# Talking a Nanobody onto an EIIA Domain

The target is a PTS EIIA type-1 domain-containing protein from Lactobacillaceae.

Target sequence: MFGFKKKSAESELKAPAAGKIIELAETKDPVFSTGAMGQGFGLDPTDGTIYAPISGTVSVVADTKHAIGIQTGDGLEVLLHLGIDTVELKGQFFELDVSKGQKVSASDRLGSMDLEQIKSKGYETTIMTVVTNSADKGIEVVPEPGTIEAGQTAAHLNQS

Starting nanobody, numbered sequentially along the chain: QVQLQESGGGLVQAGGSLRLSCTASGRTSSLNAMGWFRQAPGKDREFVAAIYLYLGFTDNAGSVKGRFTISRDNAKNTVYLQMNSLKPEDTAVYYCAASKSSLGATAESYDYWGQGTQVTVSS

Every structure and every binding verdict that follows is computed; none has been measured.

## 1. Asp59 and Ala105 to glycine

The first variant carries two mutations: glycine in place of Asp59, in CDR2, and glycine in place of Ala105, in CDR3. In the starting design, our first incumbent, Asp59 forms a salt bridge with the target's Lys100, hydrogen-bonds to the backbone of Val61 and lies against Val60 and Val61, though it also sits near the like-charged Asp63. Ala105 rests on Ser59.

The pair is predicted to destabilize the complex severely, and the incumbent stays. The model no longer settles on a binding arrangement, so there are no new contacts to read. Glycine has no charge to offer Lys100, which probably matters, but the two mutations can't be separated here.

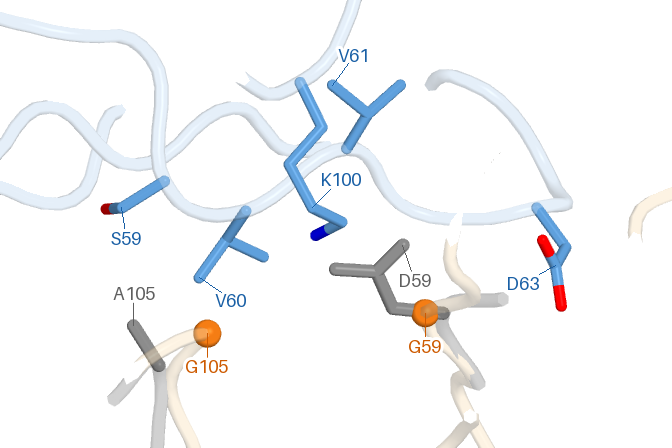
Close-up of glycine in place of Asp59 and Ala105, laid onto the earlier design's pose, near target residues Ser59, Val60, Val61, Asp63 and Lys100; the old side chains are gray, the new ones orange and the target blue. Each close-up shows one of several predicted models, with close polar atoms joined by dashes; the text counts only contacts that most of the models share.

## 2. Phe57 to alanine, Ser102 to aspartate

Next come alanine in place of Phe57, in CDR2, and aspartate in place of Ser102, in CDR3. Phe57 packs against the target's Ala62, His66 and Ala67. Ser102 only grazes Thr132.

Predicted affinity decreases sharply, so the incumbent holds. No trustworthy interface emerges for this variant. Alanine gives up the whole aromatic ring, a likely cost, although the new negative charge at 102 may share the blame.

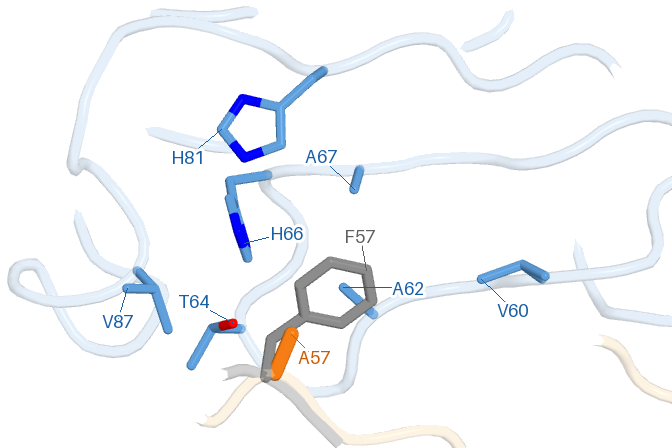
Close-up of alanine in place of Phe57, laid onto the earlier design's pose, with target residues Val60, Ala62, Thr64, His66, Ala67, His81 and Val87.

## 3. Tyr54 to tryptophan, Thr58 to tyrosine

Both mutations fall in CDR2: tryptophan in place of Tyr54, and tyrosine in place of Thr58. Tyr54 lies against the target's Val31. Thr58 pairs backbone to backbone with Asp63 and adds a side-chain hydrogen bond to the same residue.

This variant is predicted to weaken binding by a wide margin, and the incumbent is unchanged. The modelled placement is too uncertain to yield contacts. Both new side chains are larger, so crowding is a reasonable guess, but nothing shows which position is responsible.

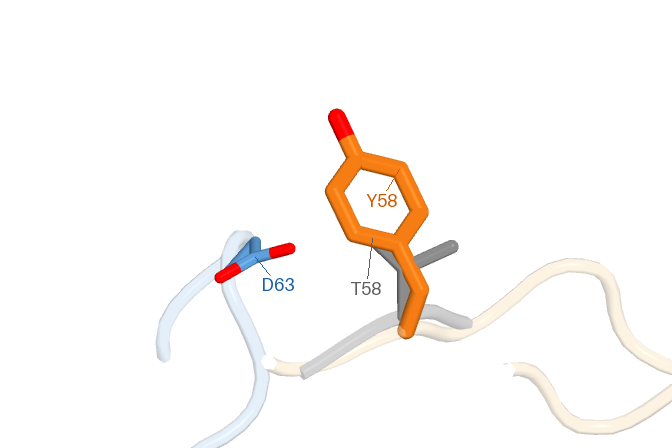
Close-up of tyrosine in place of Thr58, laid onto the earlier design's pose, with the target's Asp63.

## 4. Ala105 to serine, Ser109 to glutamate

We move to CDR3, with serine in place of Ala105 and glutamate in place of Ser109. Ala105 touches the target's Ser59, and Ser109 hydrogen-bonds to Glu77.

The double mutation is predicted to destabilize the complex, clearly but less drastically than the earlier variants. The incumbent remains. Here the pose is readable: Ser105 hydrogen-bonds to the backbone of Ser59, while Glu109 reaches Gln71 and sits close to Glu77. Two negative charges side by side probably repel, which would offset the new hydrogen bonds.

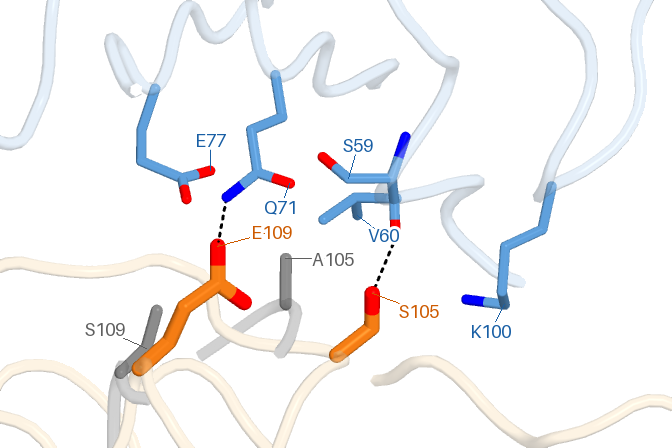
Close-up of glutamate in place of Ser109 and serine in place of Ala105, with target residues Ser59, Val60, Gln71, Glu77 and Lys100.

## 5. Asp59 to serine, Ser102 to lysine

This variant puts serine in place of Asp59 and lysine in place of Ser102. As before, Asp59 bridges to the target's Lys100 and bonds to the backbone of Val61, while Ser102 only skims Thr132.

Binding is predicted to weaken greatly, and the incumbent survives again. The model can't place the binder with any assurance. Serine stays polar but loses the negative charge that faces Lys100, a plausible part of the damage; the lysine's share is unknown.

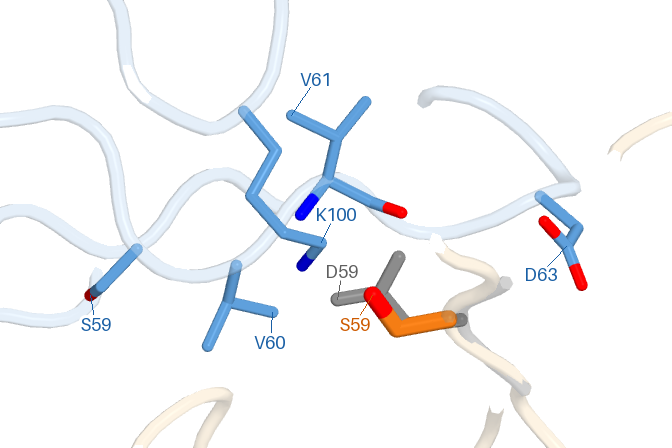
Close-up of serine in place of Asp59, laid onto the earlier design's pose, with target residues Ser59, Val60, Val61, Asp63 and Lys100.

## 6. Phe57 to glutamine

Now a single mutation, glutamine in place of Phe57. The old ring packs on Ala62, His66 and Ala67 of the target.

Predicted affinity decreases by a large step, and the incumbent keeps its phenylalanine. The interface dissolves into uncertainty in the model. With only one mutation, the effect belongs to position 57: a polar amide is probably a poor replacement for a greasy ring beside two alanines.

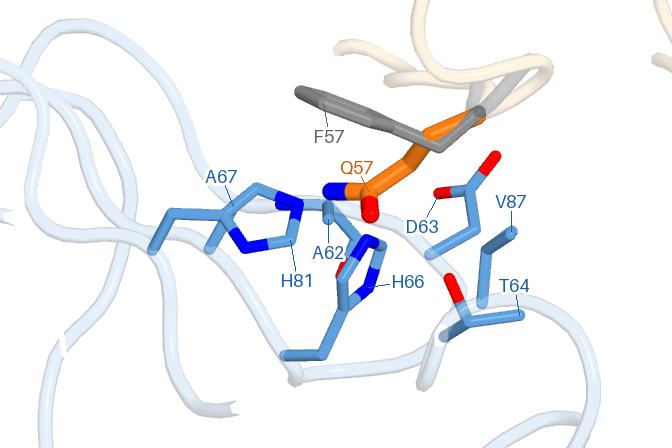
Close-up of glutamine in place of Phe57, laid onto the earlier design's pose, with target residues Ala62, Asp63, Thr64, His66, Ala67, His81 and Val87.

## 7. Ala105 to serine, Ser109 to glutamine

Back in CDR3, serine replaces Ala105 and glutamine goes in place of Ser109. The incumbent's Ala105 rests on the target's Ser59, and its Ser109 hydrogen-bonds to Glu77.

This pair is predicted to strengthen binding, a plain improvement. It becomes the incumbent, so Ser105 and Gln109 carry forward. Ser105 now hydrogen-bonds with Ser59 both backbone to backbone and from its side chain to Ser59's backbone. Gln109 keeps a hydrogen bond to Glu77. Elsewhere, Phe57 also packs on Val60, and Asn60's backbone bonds to Lys100, while Leu103 lets go of Thr132.

Set beside the variant with Ser105 and Glu109, this one differs only in having a neutral amide at 109, which probably suits Glu77 better than another acid. How much Ser105 contributes is not isolated.

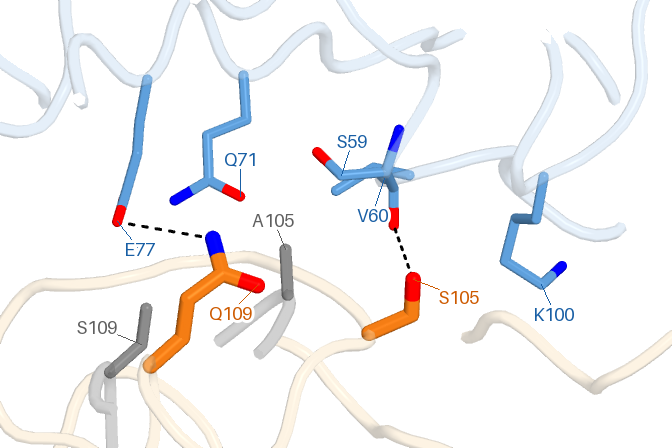
Close-up of serine in place of Ala105 and glutamine in place of Ser109, with target residues Ser59, Val60, Gln71, Glu77 and Lys100.

## 8. Ser101 to arginine

Arginine goes in place of Ser101, in CDR3, where the serine hydrogen-bonds to the target's Asp136.

The mutation is predicted to destabilize the complex strongly, and the incumbent stands. Yet the contacts look attractive: Arg101 forms a salt bridge with Asp136, and Leu103 gains packing on Leu79 and Thr132. They don't explain the result. The lesson is simply that an extra salt bridge in a model doesn't guarantee a better predicted binder.

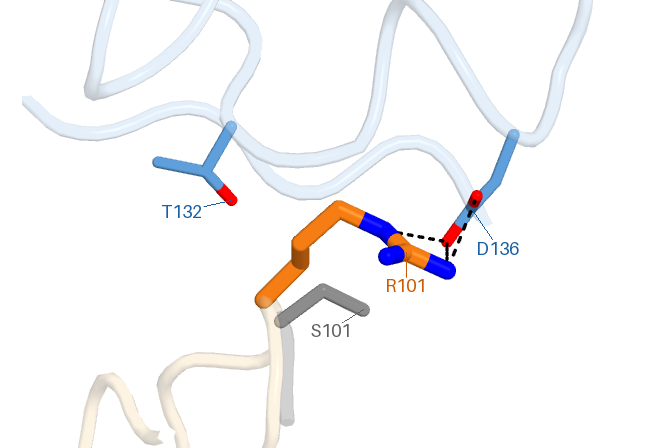
Close-up of arginine in place of Ser101, with target residues Thr132 and Asp136.

## 9. Ser102 to aspartate

Aspartate replaces Ser102, this time alone. In the current incumbent, Ser102 hydrogen-bonds to the target's Glu77.

The model expects much weaker binding, and the serine is retained. Asp102 merely brushes Met37 and Thr132. Other contacts fade too: Phe47 leaves Lys100, Tyr52 leaves Val60, and Asp59 loses its bond to Val61's backbone. An acid is likely to be unwelcome near Glu77, where a neutral hydroxyl can hydrogen-bond.

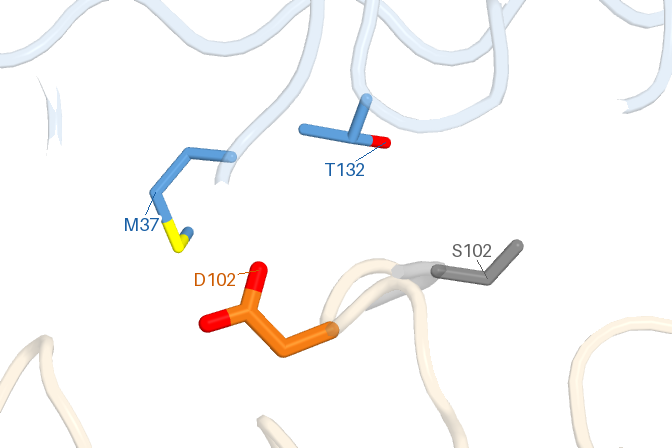
Close-up of aspartate in place of Ser102, the old binder laid onto the new pose, with target residues Met37 and Thr132.

## 10. Asp59 to glycine, Ser105 to glutamate

This variant combines glycine in place of Asp59 with glutamate in place of Ser105. Asp59 holds its salt bridge to the target's Lys100 and bonds to Val61's backbone; its own backbone bonds to Asp63. Ser105 makes its two kinds of hydrogen bond with Ser59.

Together the mutations are predicted to destabilize the complex by a wide margin. The incumbent is untouched, and no dependable contacts can be listed. Losing the charge opposite Lys100 is again a likely factor, but the bulkier, charged residue at 105 changes at the same time.

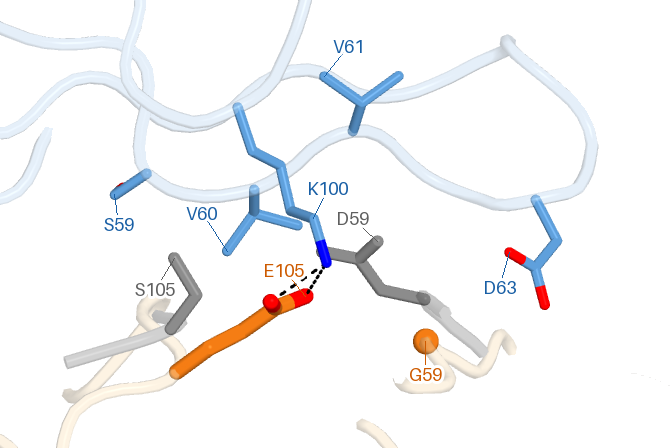
Close-up of glycine in place of Asp59 and glutamate in place of Ser105, with target residues Ser59, Val60, Val61, Asp63 and Lys100.

## 11. Phe57 to glutamine, Gly104 to glutamate

Glutamine returns in place of Phe57, now with glutamate in place of Gly104, in CDR3. The phenylalanine packs on the target's Val60, Ala62, His66, Ala67 and Val87. Gly104 lightly touches Ser59 and Val60.

Predicted affinity drops heavily, leaving the incumbent in place. The model offers no pose worth reading. The result agrees with glutamine's failure on its own in the earlier background, though Glu104 could add to the harm.

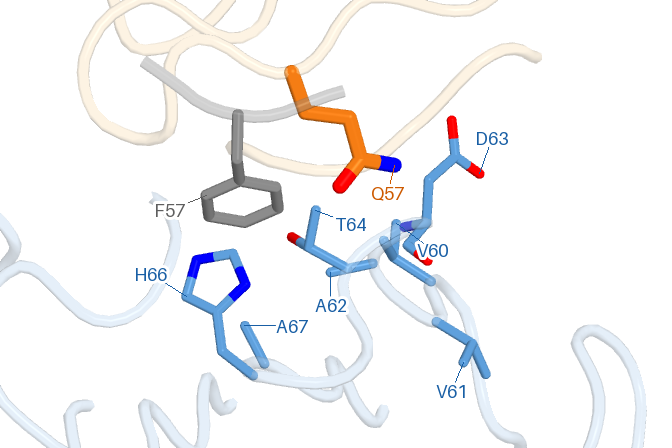
Close-up of glutamine in place of Phe57, with target residues Val60, Val61, Ala62, Asp63, Thr64, His66 and Ala67.

## 12. Phe57 to tyrosine

The gentlest mutation at this position is tyrosine in place of Phe57: the ring stays and a hydroxyl is added. The old ring's neighbors are the target's Val60, Ala62, His66, Ala67 and Val87.

Even so, the variant is predicted to weaken binding greatly, and the incumbent persists. Its binding mode can't be modelled with confidence. The likely reading is that this mostly nonpolar surround has little room, or little use, for an extra polar group.

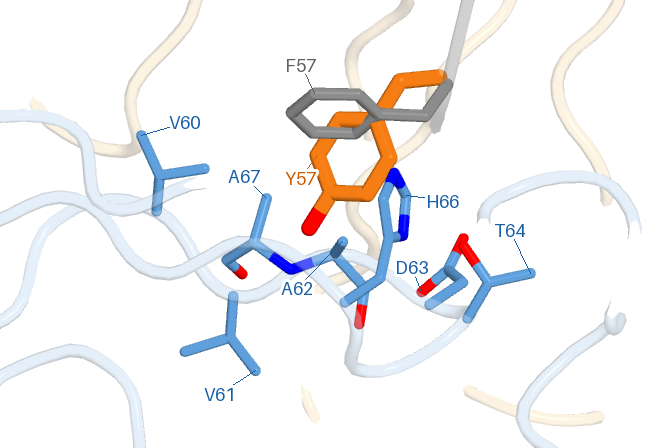
Close-up of tyrosine in place of Phe57, laid onto the earlier design's pose, with target residues Val60, Val61, Ala62, Asp63, Thr64, His66 and Ala67.

## 13. Leu55 to phenylalanine, Gly104 to aspartate

Here phenylalanine stands in place of Leu55, in CDR2, and aspartate in place of Gly104. Leu55 packs on the target's Phe32 and Met37, while Gly104 just meets Ser59 and Val60.

The combination is predicted to destabilize the complex badly, and the incumbent carries on. No clear interface survives. Phenylalanine is still nonpolar but bulkier, and aspartate brings charge to a spot beside Val60; either could be at fault.

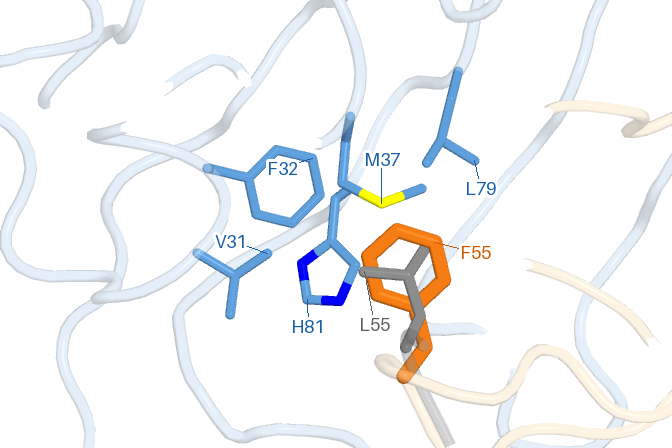
Close-up of phenylalanine in place of Leu55, with target residues Val31, Phe32, Met37, Leu79 and His81.

## 14. Tyr54 to lysine

Lysine replaces Tyr54, in CDR2. In the incumbent the tyrosine packs on the target's Met37.

Predicted affinity increases, again by a plain step, and Lys54 joins Ser105 and Gln109 in the new incumbent. Lys54 still packs on Met37, and neighboring Leu55 now reaches Val31 as well. Lysine's long carbon chain can plausibly cover a methionine, but these small changes only partly account for the gain.

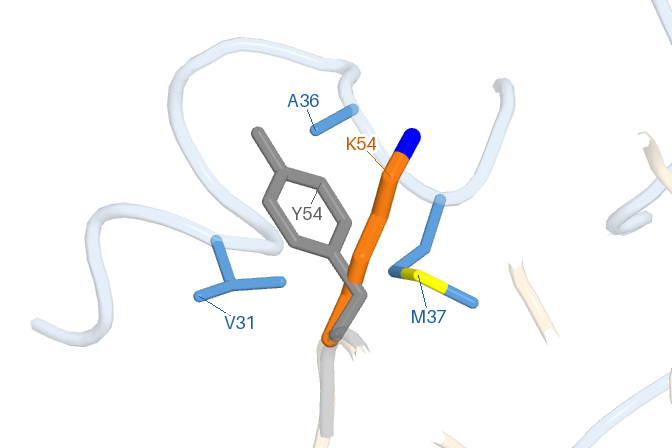
Close-up of lysine in place of Tyr54, with target residues Val31, Ala36 and Met37.

## 15. Ser105 to valine

Valine goes in place of Ser105, which hydrogen-bonds with the target's Ser59 through its backbone and, from its side chain, to Ser59's backbone.

The mutation is predicted to weaken binding, plainly though not drastically, so the incumbent keeps its serine. Val105 packs on Ser59 without those hydrogen bonds. Leu103 gains Leu79, but Phe47 loses Lys100, Asp59 loses its packing on Val61, and Ser102 loses its hydrogen bond to Glu77. Valine's side chain can't hydrogen-bond, which probably explains part of the decline.

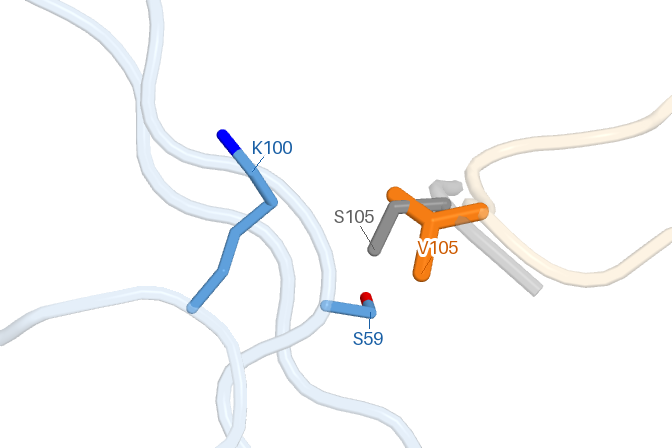
Close-up of valine in place of Ser105, with target residues Ser59 and Lys100.

## The design that remains

The overall best is the variant with Lys54, Ser105 and Gln109, predicted to bind far more strongly than the starting design.

Final sequence: QVQLQESGGGLVQAGGSLRLSCTASGRTSSLNAMGWFRQAPGKDREFVAAIYLKLGFTDNAGSVKGRFTISRDNAKNTVYLQMNSLKPEDTAVYYCAASKSSLGSTAEQYDYWGQGTQVTVSS

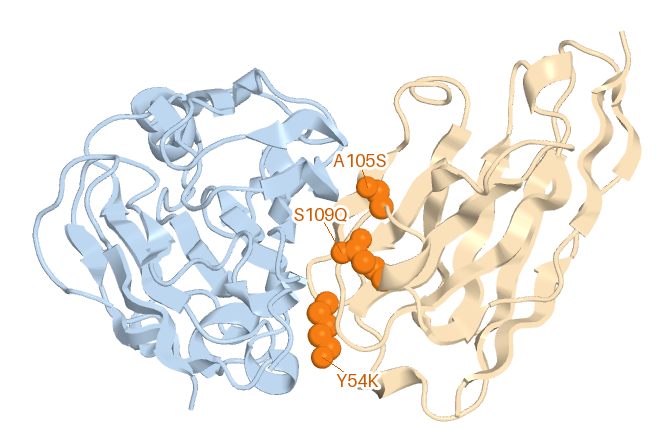
The whole final complex, with the target pale blue, the binder pale orange and the side chains that differ from the start shown as orange spheres.

## What this target wants from a binder

The predictions favor a nonpolar aromatic at binder position 57, set among the target's Val60, Ala62, His66 and Ala67. Phenylalanine outranks glutamine and even tyrosine when each is tried alone.

At 59, they favor keeping aspartate, which pairs with the target's Lys100. Every replacement there did badly, but always alongside a second mutation, so that lesson is strong only in outline.

Near the target's Glu77, neutral hydrogen-bonding side chains look best: serine at 102 and glutamine at 109. Avoid acids at both. At 105, serine is favored over valine, in keeping with its hydrogen bonds to Ser59.

Along the edge formed by Val31, Phe32 and Met37, lysine at 54 and leucine at 55 serve well in the model, though phenylalanine at 55 was never tried alone. At 101, keep the small serine that bonds to Asp136; arginine's salt bridge brought no predicted benefit. Thr58, with its hydrogen bonds to Asp63, is also best left alone until its replacement is tested separately.